Designing a minibinder against a Flavobacterium SnoaL-like protein

An exposed β-strand edge offers backbone hydrogen bonds to almost any strand that can line up beside it. The chemical problem is to surround that generic pairing with side chains that suit one particular surface. Here the surface belonged to a SnoaL-like domain-containing protein from Flavobacterium, and it mixed aromatic, polar and charged residues across strands, helices and loops. All structures and changes in binding described here came from computation, not experiment.

Target sequence: MKTKILILFLSISLNLLSQNNTDNYKIMLDSAIIINLNRSYDHYNQELKKDIKTDNWKSYISEYSNRLENIYLIDNSYNPFYLNKNKQDLYNFKNVDLYKKKNKKLLKKGINAWKISSNLDNNKLTITIIDFLITFNNGKYNFANGGGSTTIFEYNCNKMSWELIDSIINGI

Starting binder sequence: KLAKEPKEIKIEPHPVFDYYVAYLYFEDEDDPDVDFIVAVKVVKDKETGEFSYSVADDRVKKSWIDQVIKLLE

This is the structural model for those sequences.
Amino acid sequence: MKTKILILFLSISLNLLSQNNTDNYKIMLDSAIIINLNRSYDHYNQELKKDIKTDNWKSYISEYSNRLENIYLIDNSYNPFYLNKNKQDLYNFKNVDLYKKKNKKLLKKGINAWKISSNLDNNKLTITIIDFLITFNNGKYNFANGGGSTTIFEYNCNKMSWELIDSIINGI
Amino acid sequence: KLAKEPKEIKIEPHPVFDYYVAYLYFEDEDDPDVDFIVAVKVVKDKETGEFSYSVADDRVKKSWIDQVIKLLE
Repeated sequence: MKTKILILFLSISLNLLSQNNTDNYKIMLDSAIIINLNRSYDHYNQELKKDIKTDNWKSYISEYSNRLENIYLIDNSYNPFYLNKNKQDLYNFKNVDLYKKKNKKLLKKGINAWKISSNLDNNKLTITIIDFLITFNNGKYNFANGGGSTTIFEYNCNKMSWELIDSIINGI
Repeated sequence: KLAKEPKEIKIEPHPVFDYYVAYLYFEDEDDPDVDFIVAVKVVKDKETGEFSYSVADDRVKKSWIDQVIKLLE
């Protein structure tokens, strides 16, 4: 009985170790998204401090705030992207299946969607976020690229870990 | 994938800031039901008259930016 229980715990531990490697990649994806979110709110707060007293400015700030509160996440295949389960509830990111008929009314108004993609080249993981305005009009989907970010992680062989090297804004 | 040429260019002044936004419309070569739109920010320096630009999409060709600037001149 004790030997069988020990073997079971070892098997569970090995599966958890394999999941940890996958979780490290997912952790870096989620980190790039959170970095971009924090930077977007920082930029919004800098804009808010300008306090220009015109109706156009008030509309601009209101629309900016609304965009930041209504960010949809999609993957490189345009499917819904989800943060790690523990993080998904901490943030107000939204998810949508772009091709479901019930969502076309939403897309006629338009949504801001971050498309998440990554590229591993040697020891560098590059995570690209494209900030799309996605609309559906006249029977067509429109994907308008409004910017985004590039975040780079590099594997440090001495520390045996991935490190954040840089995160830059791609934008107009 | 972007087509070789934009099918339409729309340029609008920003409603708040002193710059233009050009929207380059592309048909997706693989899916006729999808269009891509790429934004180009264009700033005219009031002192020198020179144009500068920024793009979010590195697939944008300089010839397309030159077309935008020519329309603004």

In the 73-residue starting design, binder residues 33 to 37, mostly in the third strand, ran alongside target Y141 to N145. A binder loop carrying V16 and F17 lay against a helical patch around target W57 and Y60, while binder K41 and A56 reached the end of the target chain. A script chose the mutations, and each candidate was compared with the template, meaning the best design up to that point.

1. F36M changed a residue in the binder's third strand whose ring packed against target F132 and F143. The candidate ranked far worse, and no reliable bound arrangement was predicted. Methionine is hydrophobic too, but its slender, flexible chain probably made a poor substitute for a broad ring against these aromatic residues.

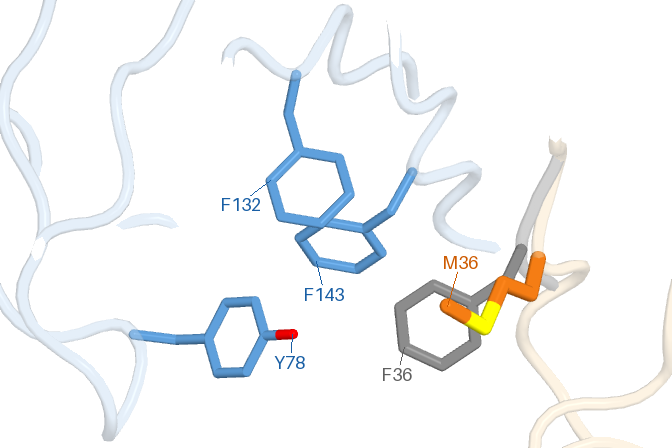
F36M, overlaid on the template's pose near target Y78, F132 and F143, with the old side chain gray, the new one orange and target residues blue. These views use one predicted model apiece and draw its polar contacts as dashes; a bond that most other predictions lack is treated as absent in the text.

2. I37T altered the next position along, where isoleucine rested on target N142 and A144 and made backbone hydrogen bonds with F143 and N145. This ranked better and became the template. Threonine kept the backbone pairing and the A144 contact while adding a hydrogen bond to N142, and binder D35 now packed against target K140. Threonine shares isoleucine's strand-friendly β-branched shape, and its hydroxyl was likely a better partner for the asparagine amide.

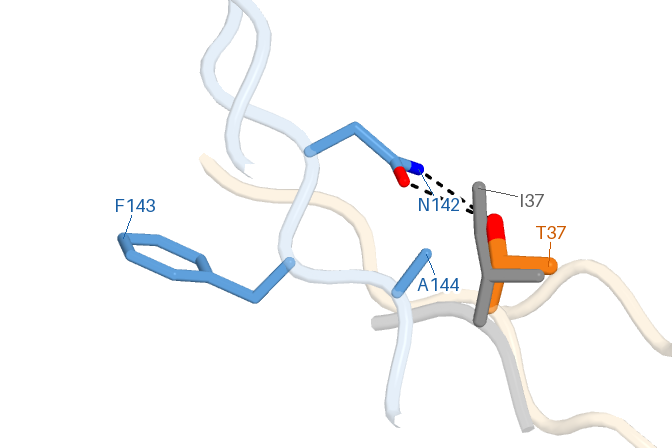
I37T beside target N142, F143 and A144.

3. F36G removed the binder side chain that, in this template, lay against target F143. The result ranked far worse, with no dependable model of the complex. Glycine leaves nothing to cover the target ring and also tends to destabilize strands, so both packing and backbone pairing may have suffered.

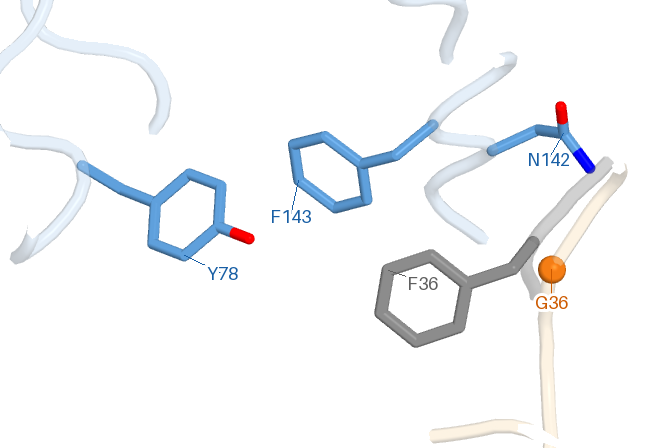
F36G, overlaid on the template's pose near target Y78, N142 and F143.

4. D35K reversed a charge in the binder's pairing strand. The aspartate had packed against target K140 and formed a salt bridge with it, while its backbone bonded to Y141 and F143. The candidate ranked worse. The backbone bonds survived, but the new lysine placed a positive charge close to K140, the likely cause of the decline. Binder D33 picked up a salt bridge to K140, V21 met target I172 and A39 gained a backbone bond with target N145, yet these did not compensate.

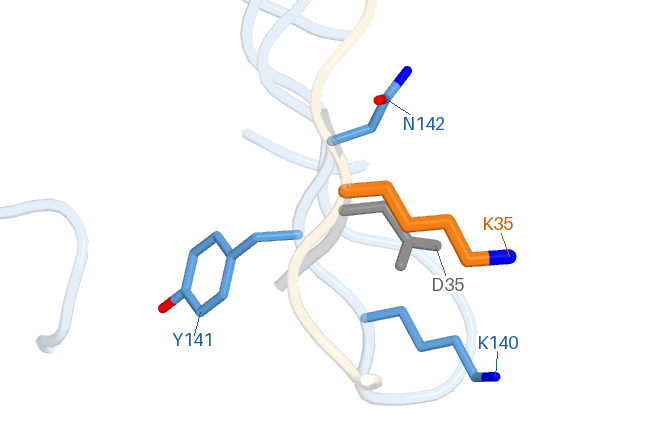
D35K beside target K140, Y141 and N142.

5. P32T replaced a proline in the binder loop leading into that strand, where it only grazed target K140. It ranked worse than the template. Threonine made equally little contact, so the interface offered no explanation. Proline's restricted backbone may have helped hold the loop in shape.

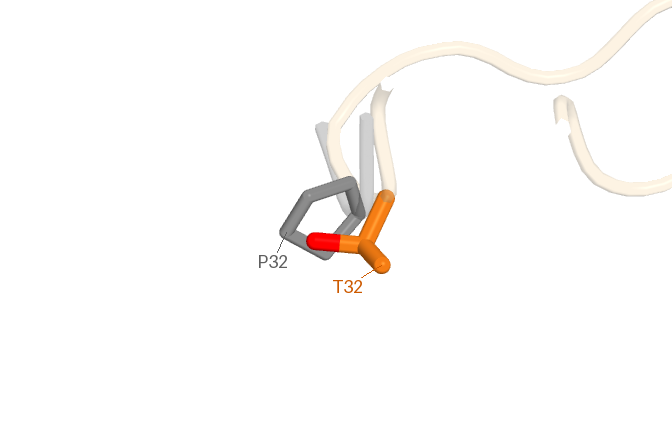
P32T, with no target residue near enough to be drawn.

6. F36K put a charged side chain in place of the binder ring that rested on target F143. The ranking was far worse, and the prediction failed to settle on a trustworthy complex. Lysine combines a flexible chain with an amine that prefers water, both plausibly unsuited to this hydrophobic spot.

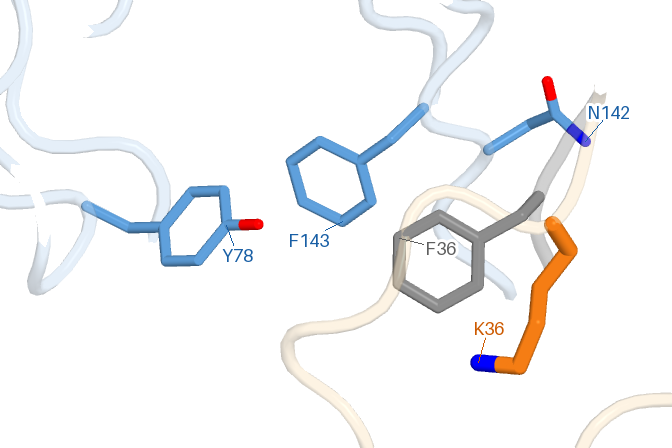
F36K, overlaid on the template's pose near target Y78, N142 and F143.

7. F17Y added a hydroxyl to the binder loop residue that packed against target W57 and Y60. This candidate ranked far better and took over as the template, carrying I37T with it. The tyrosine stayed on Y60, traded W57 for packing against E47, and hydrogen-bonded to target H43 and E47. Elsewhere, binder H14 met Y60, D35 met N142 and A39 paired with the N145 backbone, although D57 lost its bond to N145. The gain probably came from keeping an aromatic ring on Y60 while anchoring its tip to the polar side of the helical patch.

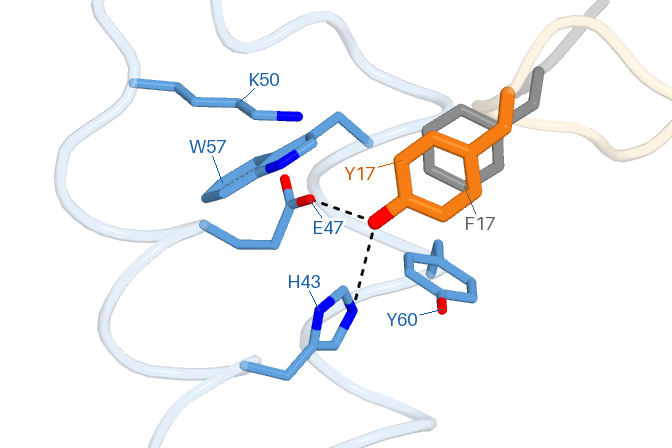
F17Y among target H43, E47, K50, W57 and Y60.

8. V16L lengthened the neighboring binder residue, which sat against target W57 and Y60. It ranked far worse. Leucine kept both contacts and also reached target N56, but binder Y17 lost its hydrogen bond to H43. The larger side chain may have nudged the loop out of position, though these small contact changes did not fully explain so large a drop.

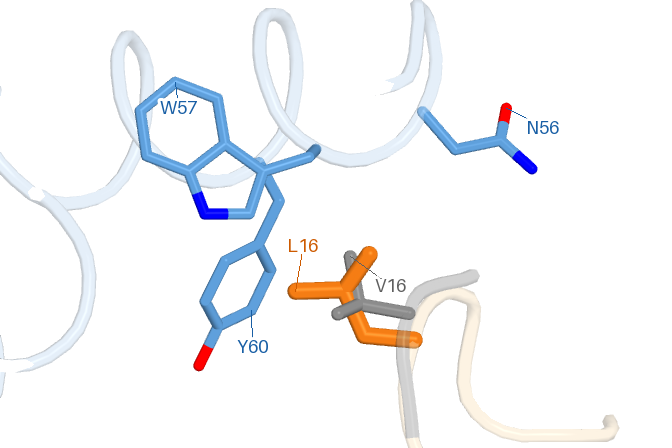
V16L beside target N56, W57 and Y60.

9. F36L exchanged the binder ring on target F143 for a branched aliphatic group. The ranking was essentially unchanged, and the template stayed. Leucine still packed on F143, while binder D35 lost contact with target N142 and A56 lost a backbone hydrogen bond to N145. Aromaticity was apparently dispensable if the side chain was hydrophobic and suitably bulky. Leucine's branching may have set it apart from methionine, although methionine was tested on an earlier template.

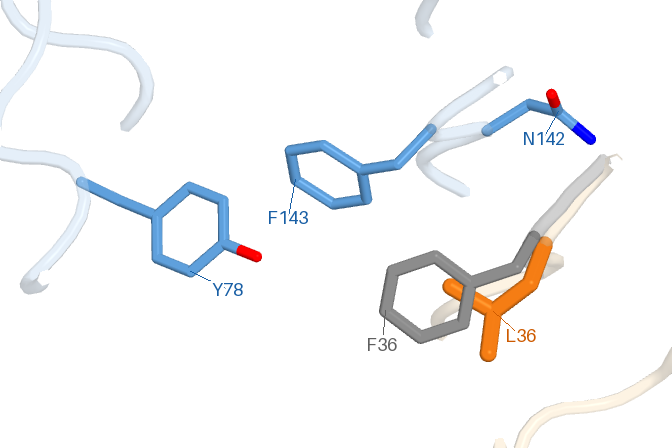
F36L near target Y78, N142 and F143.

10. Y17I replaced the binder tyrosine that bonded to target H43 and E47 and packed against E47 and Y60. The candidate ranked far worse. Isoleucine found no lasting contact with the target. Farther away, binder A39 and A56 lost their bonds to target N145 and S54 lost its bond to G171, while D57 bonded to N145 and A56 packed on G171. Hydrophobicity alone seemed insufficient at position 17, as isoleucine has neither the ring's reach nor the hydroxyl.

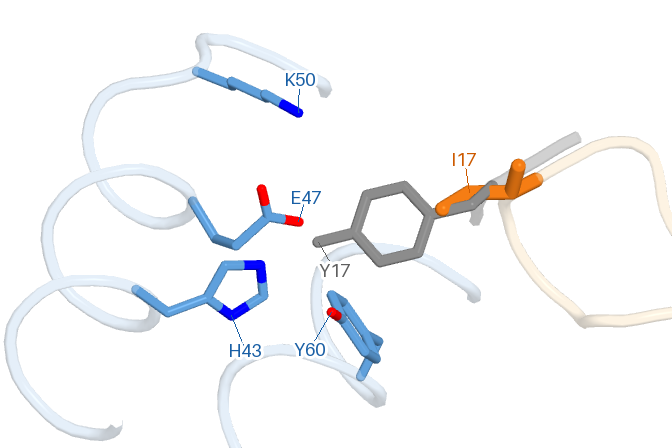
Y17I near target H43, E47, K50 and Y60.

11. H14E introduced an acid into the same binder loop, where histidine leaned on target Y60. This one ranked worse. Glutamate made no persistent target contact, and binder Y17 shifted, giving up H43 and Y60 for a hydrogen bond to K50 and packing on W57. Binder V16 reached target N56, and A39 lost its backbone bond with N145. The negative charge may have suited this loop poorly, though the contacts alone could not establish that.

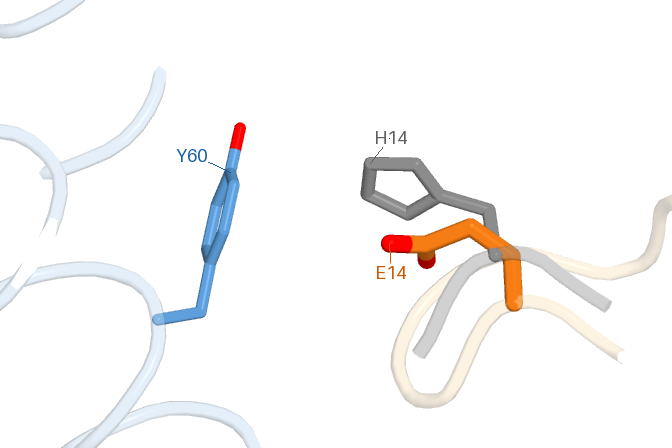
H14E near target Y60.

12. H14S swapped that histidine, with its contact to target Y60, for a small neutral residue. It ranked about level with the template and was not kept. Serine also had no stable target contact. Binder Y17 again bonded to K50, losing its H43 bond and its packing on E47 and Y60, while P15 and V16 engaged target N56. The histidine contact therefore looked replaceable, and glutamate's penalty more likely reflected its charge or the A39 backbone bond lost with it.

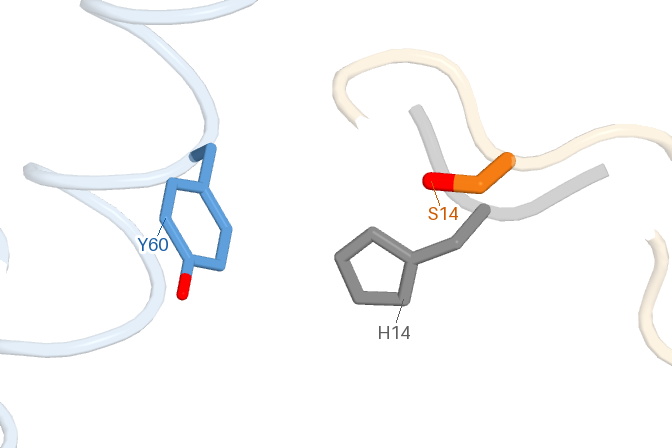
H14S near target Y60.

13. F36W enlarged the binder ring lying against target F143. The candidate ranked better and became the template, retaining F17Y and I37T. Tryptophan covered both F132 and F143. Binder V21 and A39 also gained packing on target I172 and D57 regained its bond to N145, while D35 lost contact with N142. The broad, rigid indole probably filled this hydrophobic patch more completely than phenylalanine or leucine, consistent with the poor showing of thin or absent side chains.

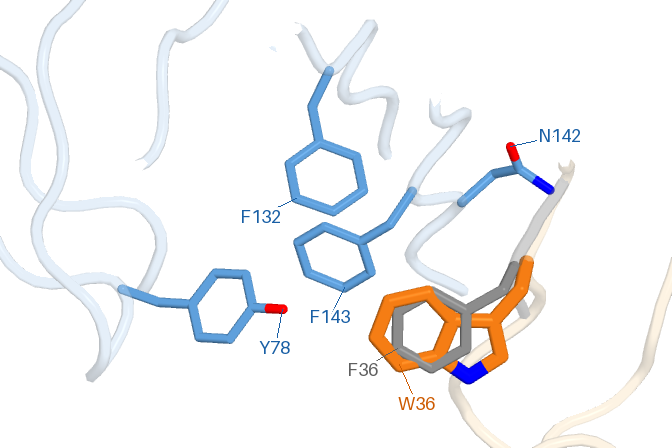
F36W among target Y78, F132, N142 and F143.

14. D33N neutralized a binder loop residue whose backbone hydrogen-bonded to the backbone of target Y141. The ranking barely moved, so the template was retained. Asparagine made the same bond, suggesting that the negative charge contributed little here.

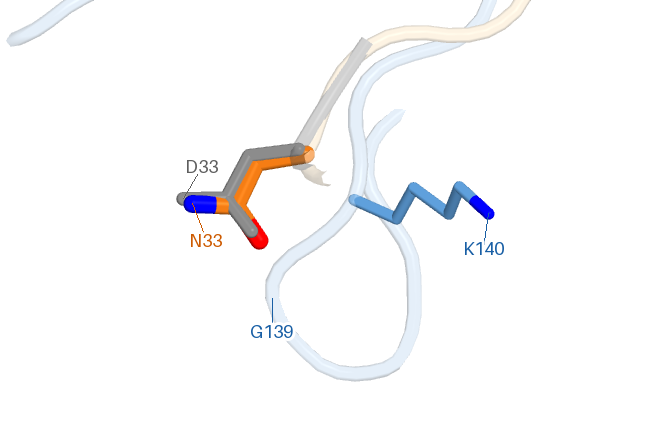
D33N near target G139 and K140.

15. V40R placed a long, charged side chain in the binder's third strand, where valine only brushed target I172. It ranked worse. Arginine hardly reached I172 either, but hydrogen bonds disappeared between binder Y17 and target H43, S54 and G171, and A56 and N145. Binder K7 also came close to the like-charged target K140, and V16 touched N56. The effect looked indirect, perhaps because valine had supported the binder's own sheet.

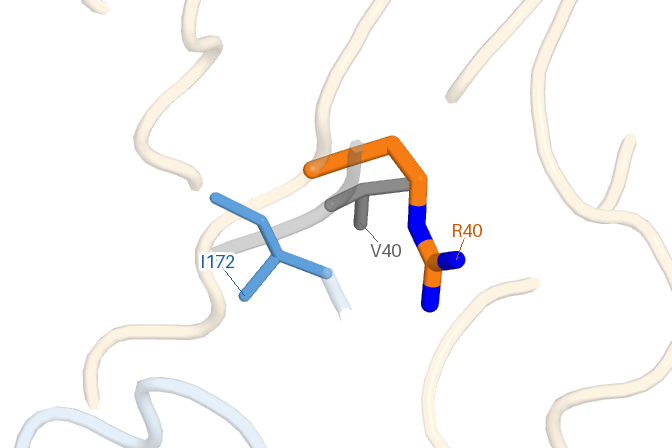
V40R near target I172.

16. D33G removed the side chain from the binder residue that paired with the backbone of target Y141. There was no appreciable change in rank, and the mutation was not adopted. Glycine preserved the backbone bond, while binder K7 approached target K140. As with asparagine, this suggested that position 33 contributed mainly through its main chain.

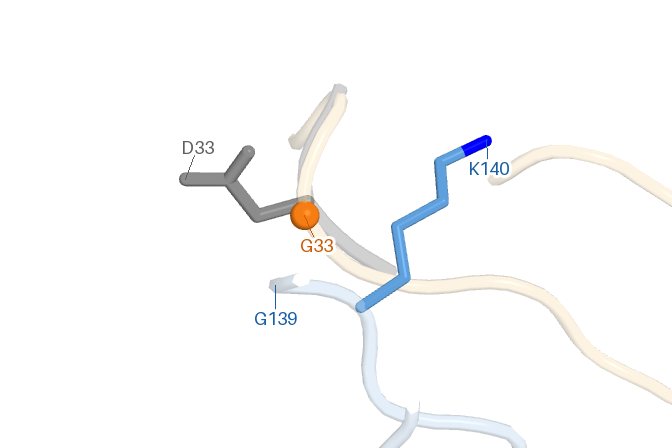
D33G near target G139 and K140.

The best design overall was candidate 13, F17Y/F36W/I37T. It ranked far better than the starting binder, and its interface was predicted with confidence.

Final binder sequence: KLAKEPKEIKIEPHPVYDYYVAYLYFEDEDDPDVDWTVAVKVVKDKETGEFSYSVADDRVKKSWIDQVIKLLE

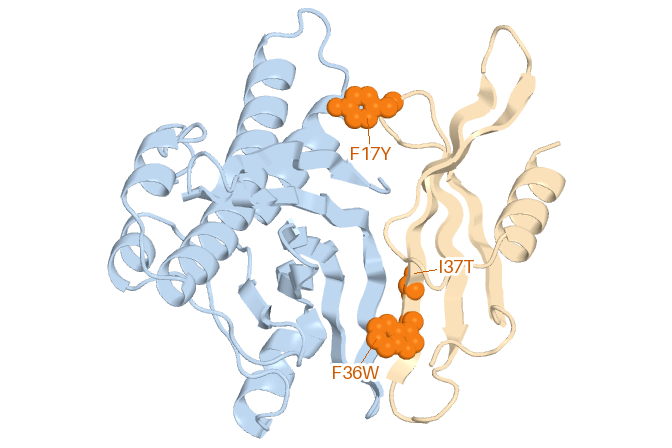
The final complex, with the target pale blue, the binder pale orange and the side chains that differ from the start shown as orange spheres.

For this target, the predictions favored a binder strand paired with Y141, F143 and N145 and fitted with side chains matched to their neighbors. That meant an acid at binder position 35 facing target K140, a bulky hydrophobe at 36, best of all tryptophan, over F132 and F143, and threonine at 37 to bond with N142. At the helical patch, they favored tyrosine at binder position 17, packing on target Y60 and bonding to H43 and E47, beside a compact valine at 16. Binder V21, A39, K41, S54, A56 and D57 completed the modelled interface around target N145, G147 and N170 to I172, though their side chains were never varied.

Binder position 33 tolerated asparagine or glycine, and 14 tolerated serine. The predictions argued most strongly against methionine, glycine or lysine at 36, isoleucine at 17 and leucine at 16. They also disfavored lysine at 35 and glutamate at 14, and supported keeping P32 and V40, even though neither made much contact with the target.